Q: The target is the acetyl-CoA carboxylase biotin carboxyl carrier protein subunit from Thermoprotei.

Target sequence: MRRKFRVVLDGEVYEVEVEVEEGLSDLETLLRSLQTGIVRSVSTTGREVGARAEGAIQAPITGRVVEVRVKAGEMVDAGSTLVVMEAMKTRVEVRAPKRGRVREVYVKAGDVVKQGDPLLALA

Starting nanobody, numbered sequentially along its chain: QVQLQESGGGLVQAGGSLRLSCVASGRDISDDANVWFRQAPGKERKFVAAIYGYVLLYAESVKGRFTISRDNAKNTVHLQMNSLKPEDTAVYYCHSWDLDADVHYWGKGTQVTVSS

A model of the two together, with the target as the first chain:
């Protein structure tokens, strides 16, 4: 991680070398995008997200659907993998936030989706 | 004082399995991005896997072989490593990132050595 250290020892100032970790900026960008997408899927009104597609699971990031692991009518437990995506050369597994029944699946393998697009409805 | 402590490293033959654990104390890390990194000697630290909310992330080099998981009741993150290869040899670091506060926590690392 990016950290800057200033060390004063016995009245003298020393500059401590900060370890720079390659690839962290891409990961940080990905995680910030995921944070934004997760917050949007919770919705400020909640009720609209949960209308007829209550418990709609939205794409947490723009990317490509690699696999859909569930079918309409299927009961899933919290933590079950629902959809596998690829974004920024990273495998992204979207899991069920709670136990529920899959009411409808809106995507298929090969689809390109934008952050916020519905993937499936979980009730 | 926040601490992350890795365990479960060791020596294993190629094709074997190891399970790493990272126990956090001083802070509940369940709302953080919990990340595993690895660093081979003389190389840069590389991303391995992450869990954030209900989303899992995997580096291409480990997909299908490694599984990240979290036990919130024990404030612990795990990395199940299967089908290990000599190129998986590295020090594995647990990392937790509080995105809202932009605060990063690091463990001290655990050595994984995969012999051919």
């Amino acid at each position: 991680m990016r950290r800057k250290f200033r060390v004063v020892l016995d009245g003298e100032v020393y500059e401590v070398e900060v370890e720079v970790e390659e690839g962290l900026s891409d990961l940080e960008t990905l995680l910030r995008s995921l944070q934004t997408g997760i917050v949007r899927s919770v919705s400020t009104t909640g009720r609209e997200v949960g209308a007829r597609a209550e418990g709609a699971i939205q794409a947490p990031i723009t990317g490509r659907v690699v696999e859909v692991r569930v079918k309409a009518g299927e009961m899933v437990d919290a933590g079950s993998t629902l959809v596998v995506m690829e974004a920024m050369k990273t495998r992204v597994e979207v899991r069920a936030p709670k136990r529920g029944r899959v009411r409808e699946v809106y995507v298929k393998a090969g689809d390109v989706v934008k952050q916020g697009d519905p993937l499936l409805a979980l009730a | 004082q926040v601490q992350l402590q890795e365990s479960g490293g060791g020596l294993v033959q190629a094709g074997g399995s190891l399970r790493l654990s990272c126990v956090a104390s001083g802070r509940d890390i369940s709302d953080d991005a919990n990340v595993w990194f690895r660093q081979a000697p003389g190389k840069e630290r590389k991303f391995v896997a992450a869990i954030y909310g209900y989303v899992l992330l995997y580096a291409e080099s480990v997909k299908g072989r490694f599984t990240i998981s979290r036990d919130n009741a024990k404030n612990t993150v795990h990395l199940q490593m299967n089908s290990l290869k000599p190129e998986d040899t590295a020090v594995y670091y647990c990392h937790s990132w509080d995105l809202d506060a932009d605060v990063h926590y690091w463990g001290k690392g655990t050595q994984v050595t995969v012999s051919s």

A: All structures and outcomes here are model predictions, with no experimental test behind them.

Q: What does changing the binder's L to K at position 56 do?

A: Predicted binding is greatly reduced. L56, in CDR2, rests against target E93 and R95 and shares a backbone hydrogen bond with E93. With lysine, no reliable complex emerges. Repulsion from R95 is one possible cause.

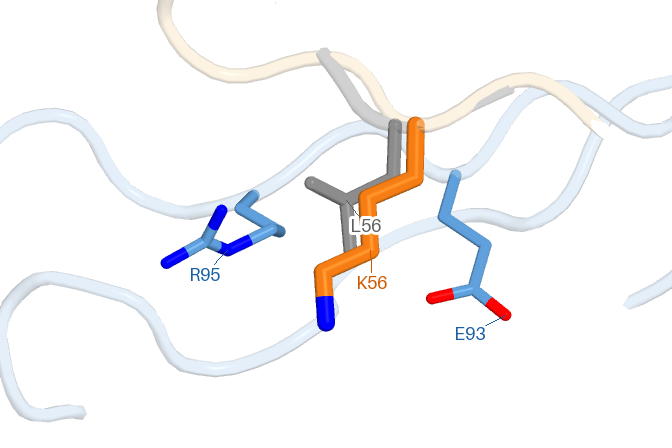
L to K at position 56, with the old side chain gray, the new one orange and target E93 and R95 blue. Only one of the repeated predictions is pictured each time, with dashes for its possible hydrogen bonds; the text counts only contacts that most of the models share.

Q: How about Y to E at position 58, W to F at position 97 and D to L at position 102?

A: The combination is computed to be highly unfavorable. Binder Y58 lies along target R91 and E93, binder W97 covers target E28, L31 and R32, and binder D102 forms a salt bridge with R32. The variant's placement is uncertain, and no single change can be blamed.

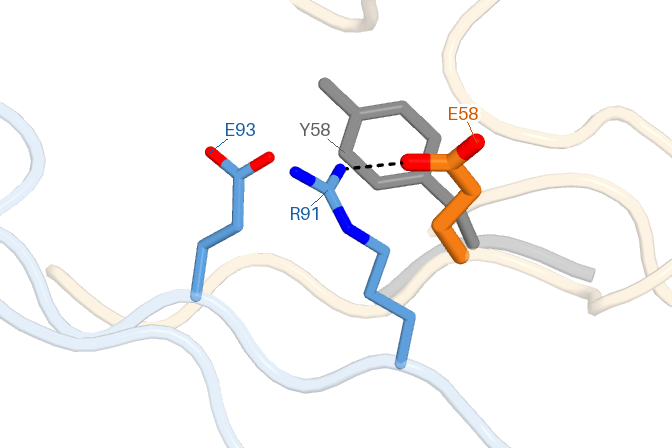
Y to E at position 58, beside target R91 and E93.

Q: And Y to A at position 52 with H to S at position 104?

A: The modelled interaction gets much weaker, with no dependable arrangement. Binder Y52 covers L31, L34, Q35 and I38 on the target helix, whereas H104 only grazes target R3 and E28. Losing the tyrosine ring may matter, but this step does not isolate it.

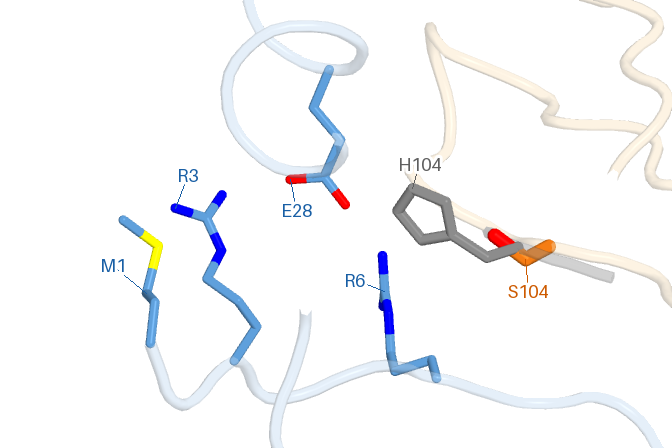
H to S at position 104, with target M1, R3, R6 and E28.

Q: What about L to T at position 99?

A: This is predicted to weaken binding sharply. L99, in CDR3, nestles against target L31, R32 and Q35, and its backbone hydrogen-bonds to R32. The variant cannot be placed reliably, suggesting that short, polar threonine fills this site poorly.

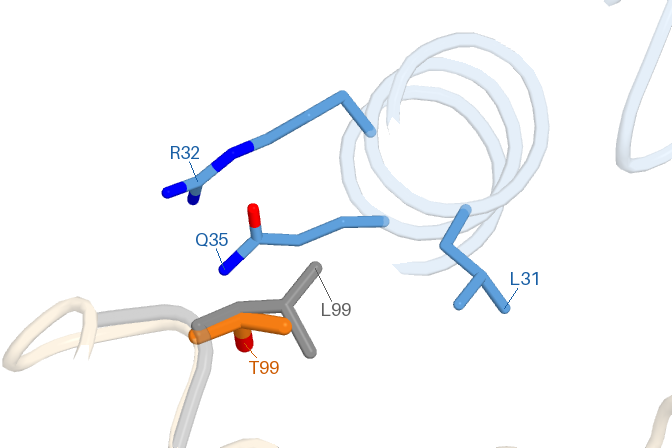
L to T at position 99, overlaid on the earlier pose with target L31, R32 and Q35.

Q: What follows from Y to L at position 52 and W to L at position 97?

A: Predicted binding is reduced. Binder L52 keeps target L34, Q35 and I38 but loses L31, while L97 only brushes the helix that tryptophan covered. Binder D102 also nears the like-charged target E28. Leucine may be too small to replace these rings.

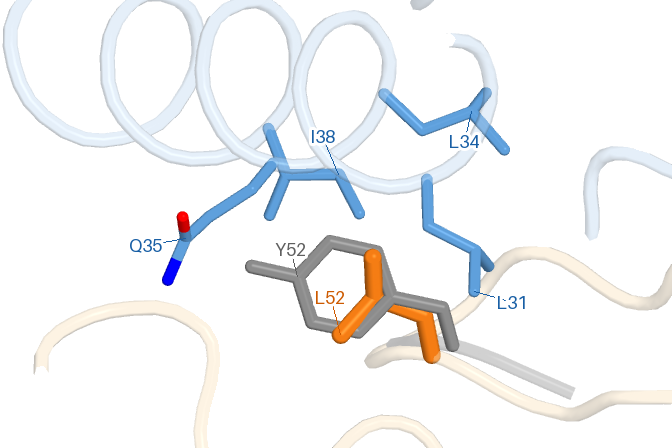
Y to L at position 52, with target L31, L34, Q35 and I38.

Q: And A to G at position 33 with L to F at position 99?

A: The pair is inferior by the score, so the starting design remains the current lead. Glycine loses the contact that A33, in CDR1, makes with target L31. Binder F99 keeps leucine's neighbors, but its backbone hydrogen bond to target R32 disappears, as does the bond from binder D100 to target Q35.

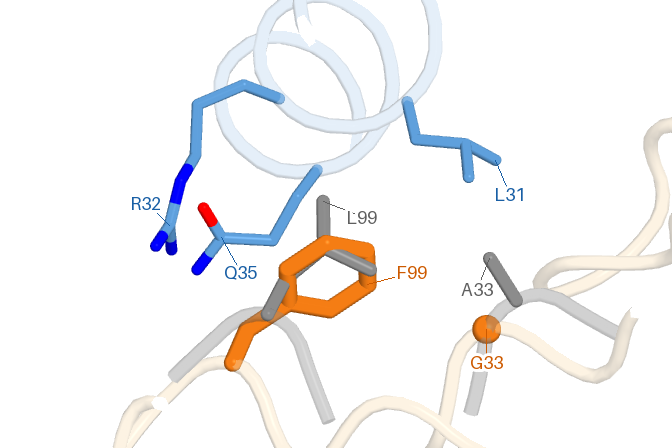
L to F at position 99 and A to G at position 33, with target L31, R32 and Q35.

Q: What happens with L to Y at position 56, H to V at position 95 and V to E at position 103?

A: Predicted binding is improved, and all three changes enter the current lead. Binder Y56 keeps the backbone bond to target E93 and lies against R95, though it no longer packs against E93. Aromatic rings often suit arginine's flat end. Binder positions 95 and 103 make no lasting contact before or after. Elsewhere, binder W97 loses target R32 and binder D102 nears target E28, so the contacts do not clearly explain the gain.

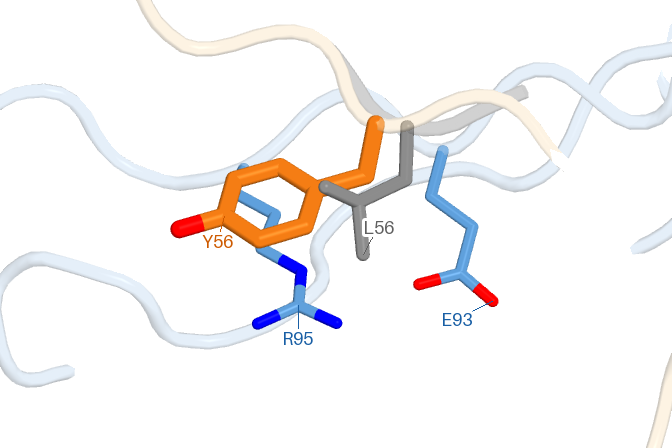
L to Y at position 56, beside target E93 and R95.

Q: What does A to G at position 33 do by itself?

A: It is computed to be unfavorable. The contact with target L31 vanishes again, although binder W106 picks up target L24. Alanine's methyl group probably supplies useful hydrophobic packing against the helix.

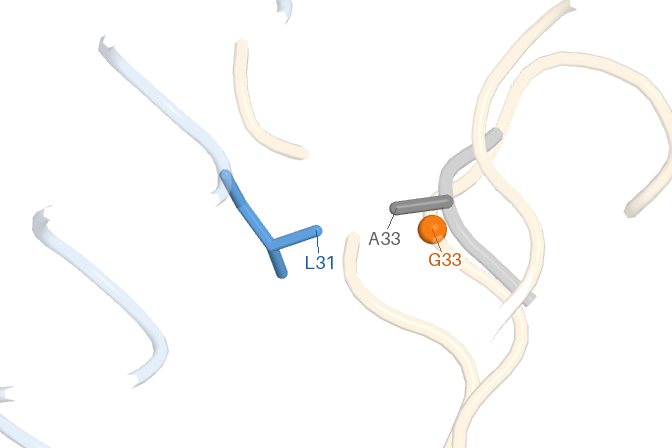
A to G at position 33, beside target L31.

Q: And G to A at position 53?

A: The modelled interaction gets stronger, and A53 joins the current lead. Both residues only skim target I38, so the contacts offer little explanation. Alanine might stiffen CDR2 in a useful shape.

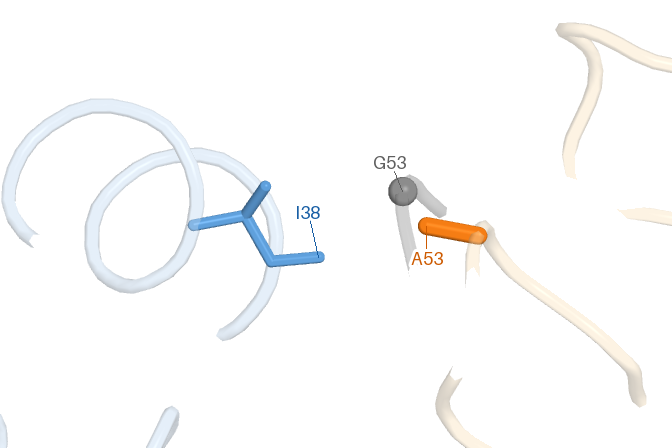
G to A at position 53, beside target I38.

Q: How do L to W at position 99 and H to I at position 104 fare?

A: They are predicted to weaken binding. Binder position 104 trades a faint touch on target L24 for packing against F5 and a backbone bond with R6. However, W99 loses the hydrogen bond to target R32, binder D100 loses its bond to target Q35, and binder V35 and W97 leave target L27. As with phenylalanine, a bulky ring at 99 may displace the loop.

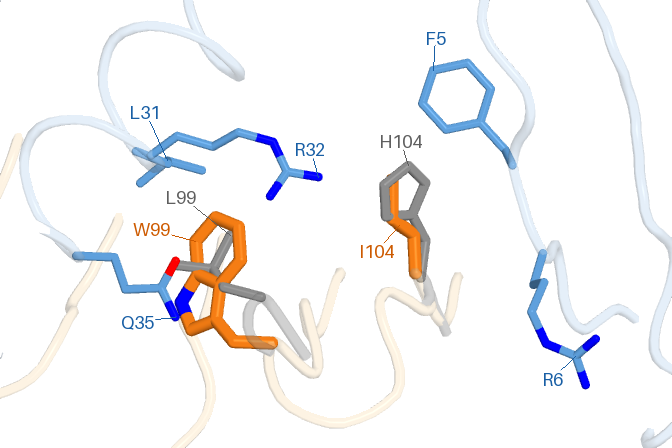
L to W at position 99 and H to I at position 104, with the old binder overlaid on the new pose near target F5, R6, L31, R32 and Q35.

Q: What about A to S at position 101 with H to Q at position 104?

A: This pair is superior by the score and becomes part of the current lead. Binder Q104 settles against F5 on a target strand, while binder V35 and W97 give up target L27. Position 101 has no stable contact either way. The F5 contact may help, though this step cannot divide the credit.

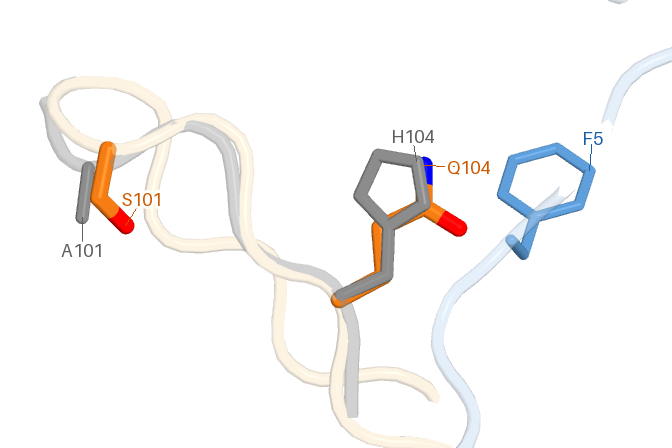
H to Q at position 104 and A to S at position 101, with the old binder overlaid on the new pose near target F5.

Q: And Y to T at position 52 with L to Q at position 99?

A: Predicted binding is reduced severely, and no trustworthy complex forms. In the current lead, Y52 covers target L34, Q35 and I38, and L99 covers target L31, R32 and Q35. More polar replacements probably suit this largely hydrophobic helix face poorly.

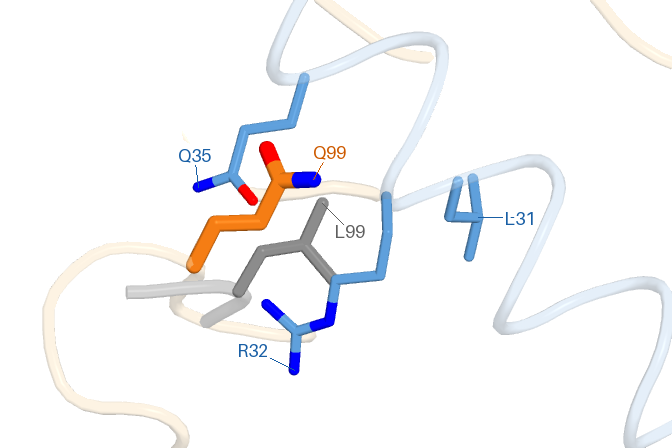
L to Q at position 99, overlaid on the earlier pose with target L31, R32 and Q35.

Q: What comes of Y to T at position 56, L to I at position 99 and D to Y at position 102?

A: The variant is far inferior by the score, and its contacts cannot be read reliably. It removes the ring against target R95, alters the branching beside target L31 and discards the charge paired with target R32. Any of these could contribute.

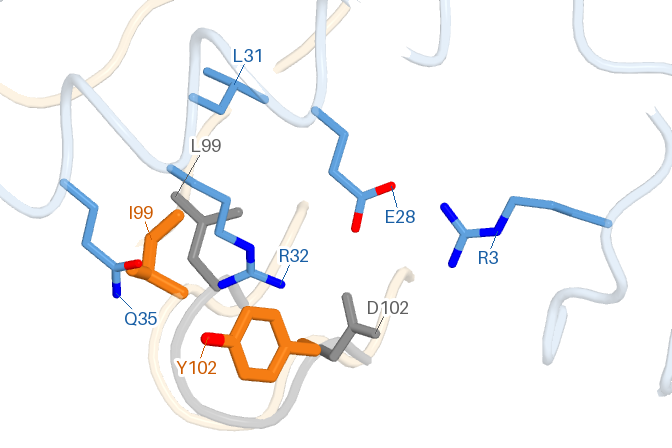
L to I at position 99 and D to Y at position 102, overlaid on the earlier pose with target R3, E28, L31, R32 and Q35.

Q: How about Y to D at position 54 and Y to Q at position 56?

A: The modelled interaction gets far weaker. The backbone bonds to target R95 and E93 survive, and binder Q104 gains backbone bonds with target R6 and V8. But D54 loses tyrosine's packing against target I38 and V94, keeping P97, and binder L57 loses target L30. Backbone pairing apparently cannot make up for the lost nonpolar surface.

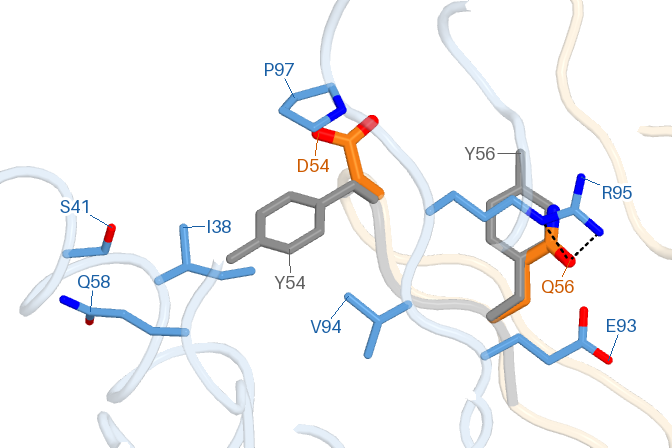
Y to D at position 54 and Y to Q at position 56, with target residues including I38, E93, V94, R95 and P97.

Q: And Y to L at position 56 with W to L at position 97?

A: Together they are computed to be strongly unfavorable. Binder L56 recovers its original contacts with target E93 and R95. Where W97 pressed against target E28 and L31, leucine scarcely reaches L31. That gap is a plausible cause, but undoing Y56 may also cost something.

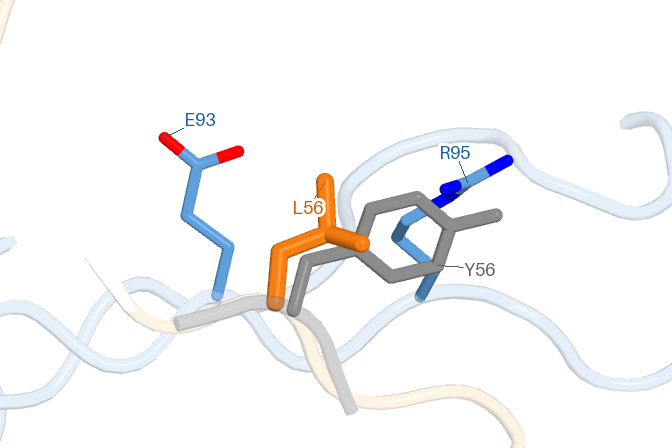
Y to L at position 56, beside target E93 and R95.

Q: What do A to Y at position 33 and Q to V at position 104 do?

A: Predicted binding is reduced. Binder Y33 lies against target L31 and Q35 and hydrogen-bonds to their backbone, while V104 exchanges target F5 for backbone bonds with R6 and V8. Meanwhile, binder Y52 loses target L34 and binder L57 loses target V92. The larger residue at 33 may crowd CDR2.

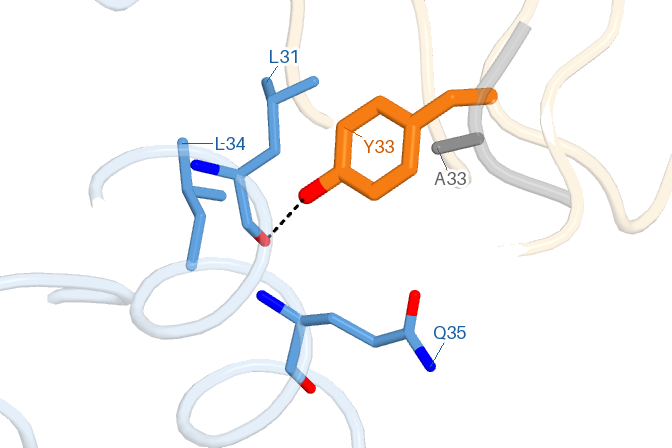
A to Y at position 33, with target L31, L34 and Q35.

Q: And Q to S at position 104?

A: This is predicted to weaken binding. Serine forms backbone bonds with target R6 and V8, plus a side-chain bond to the R6 backbone. It loses glutamine's contact with target F5, which binder W97 now reaches. Glutamine's packing may be worth more here than the added hydrogen bonds.

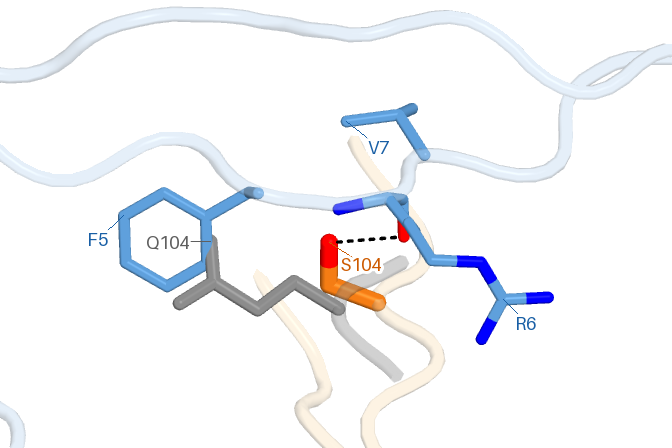
Q to S at position 104, with target F5, R6 and V7.

Q: Which design is best overall?

A: The current lead is far superior to the start by the score, and its interface is predicted with confidence. It carries A53, Y56, V95, S101, E103 and Q104.

Final sequence: QVQLQESGGGLVQAGGSLRLSCVASGRDISDDANVWFRQAPGKERKFVAAIYAYVYLYAESVKGRFTISRDNAKNTVHLQMNSLKPEDTAVYYCVSWDLDSDEQYWGKGTQVTVSS

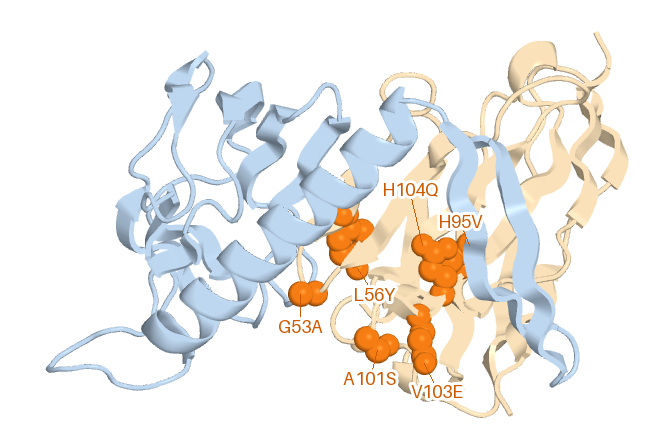
The final complex, with the target pale blue, the binder pale orange and the changed side chains as orange spheres.

Q: What does this target want from a binder?

A: The predictions favor close hydrophobic cover of the target helix from L24 to I38. On the binder, that means a small alanine at 33, aromatic Y52 and W97, and leucine at 99, with framework F37 and F47 alongside. Binder D100 and D102 add polar links to target Q35 and R32.

They also favor a CDR2 whose Y54, Y56 and Y58 pair by backbone with target R95, E93 and R91 while supplying aromatic packing. Binder V55 and L57 face the helix, and alanine is preferred to glycine at 53. At binder position 104, glutamine against target F5 is preferred to serine.

The predictions argue against glycine at 33, lysine at 56 and threonine at 99, each tried alone. Combined changes also suggest avoiding smaller replacements for the interface aromatics, bulky rings at 33 or 99, and loss of the charge at 102. Extra hydrogen bonds are not computed to be a gain when established packing is lost along the way.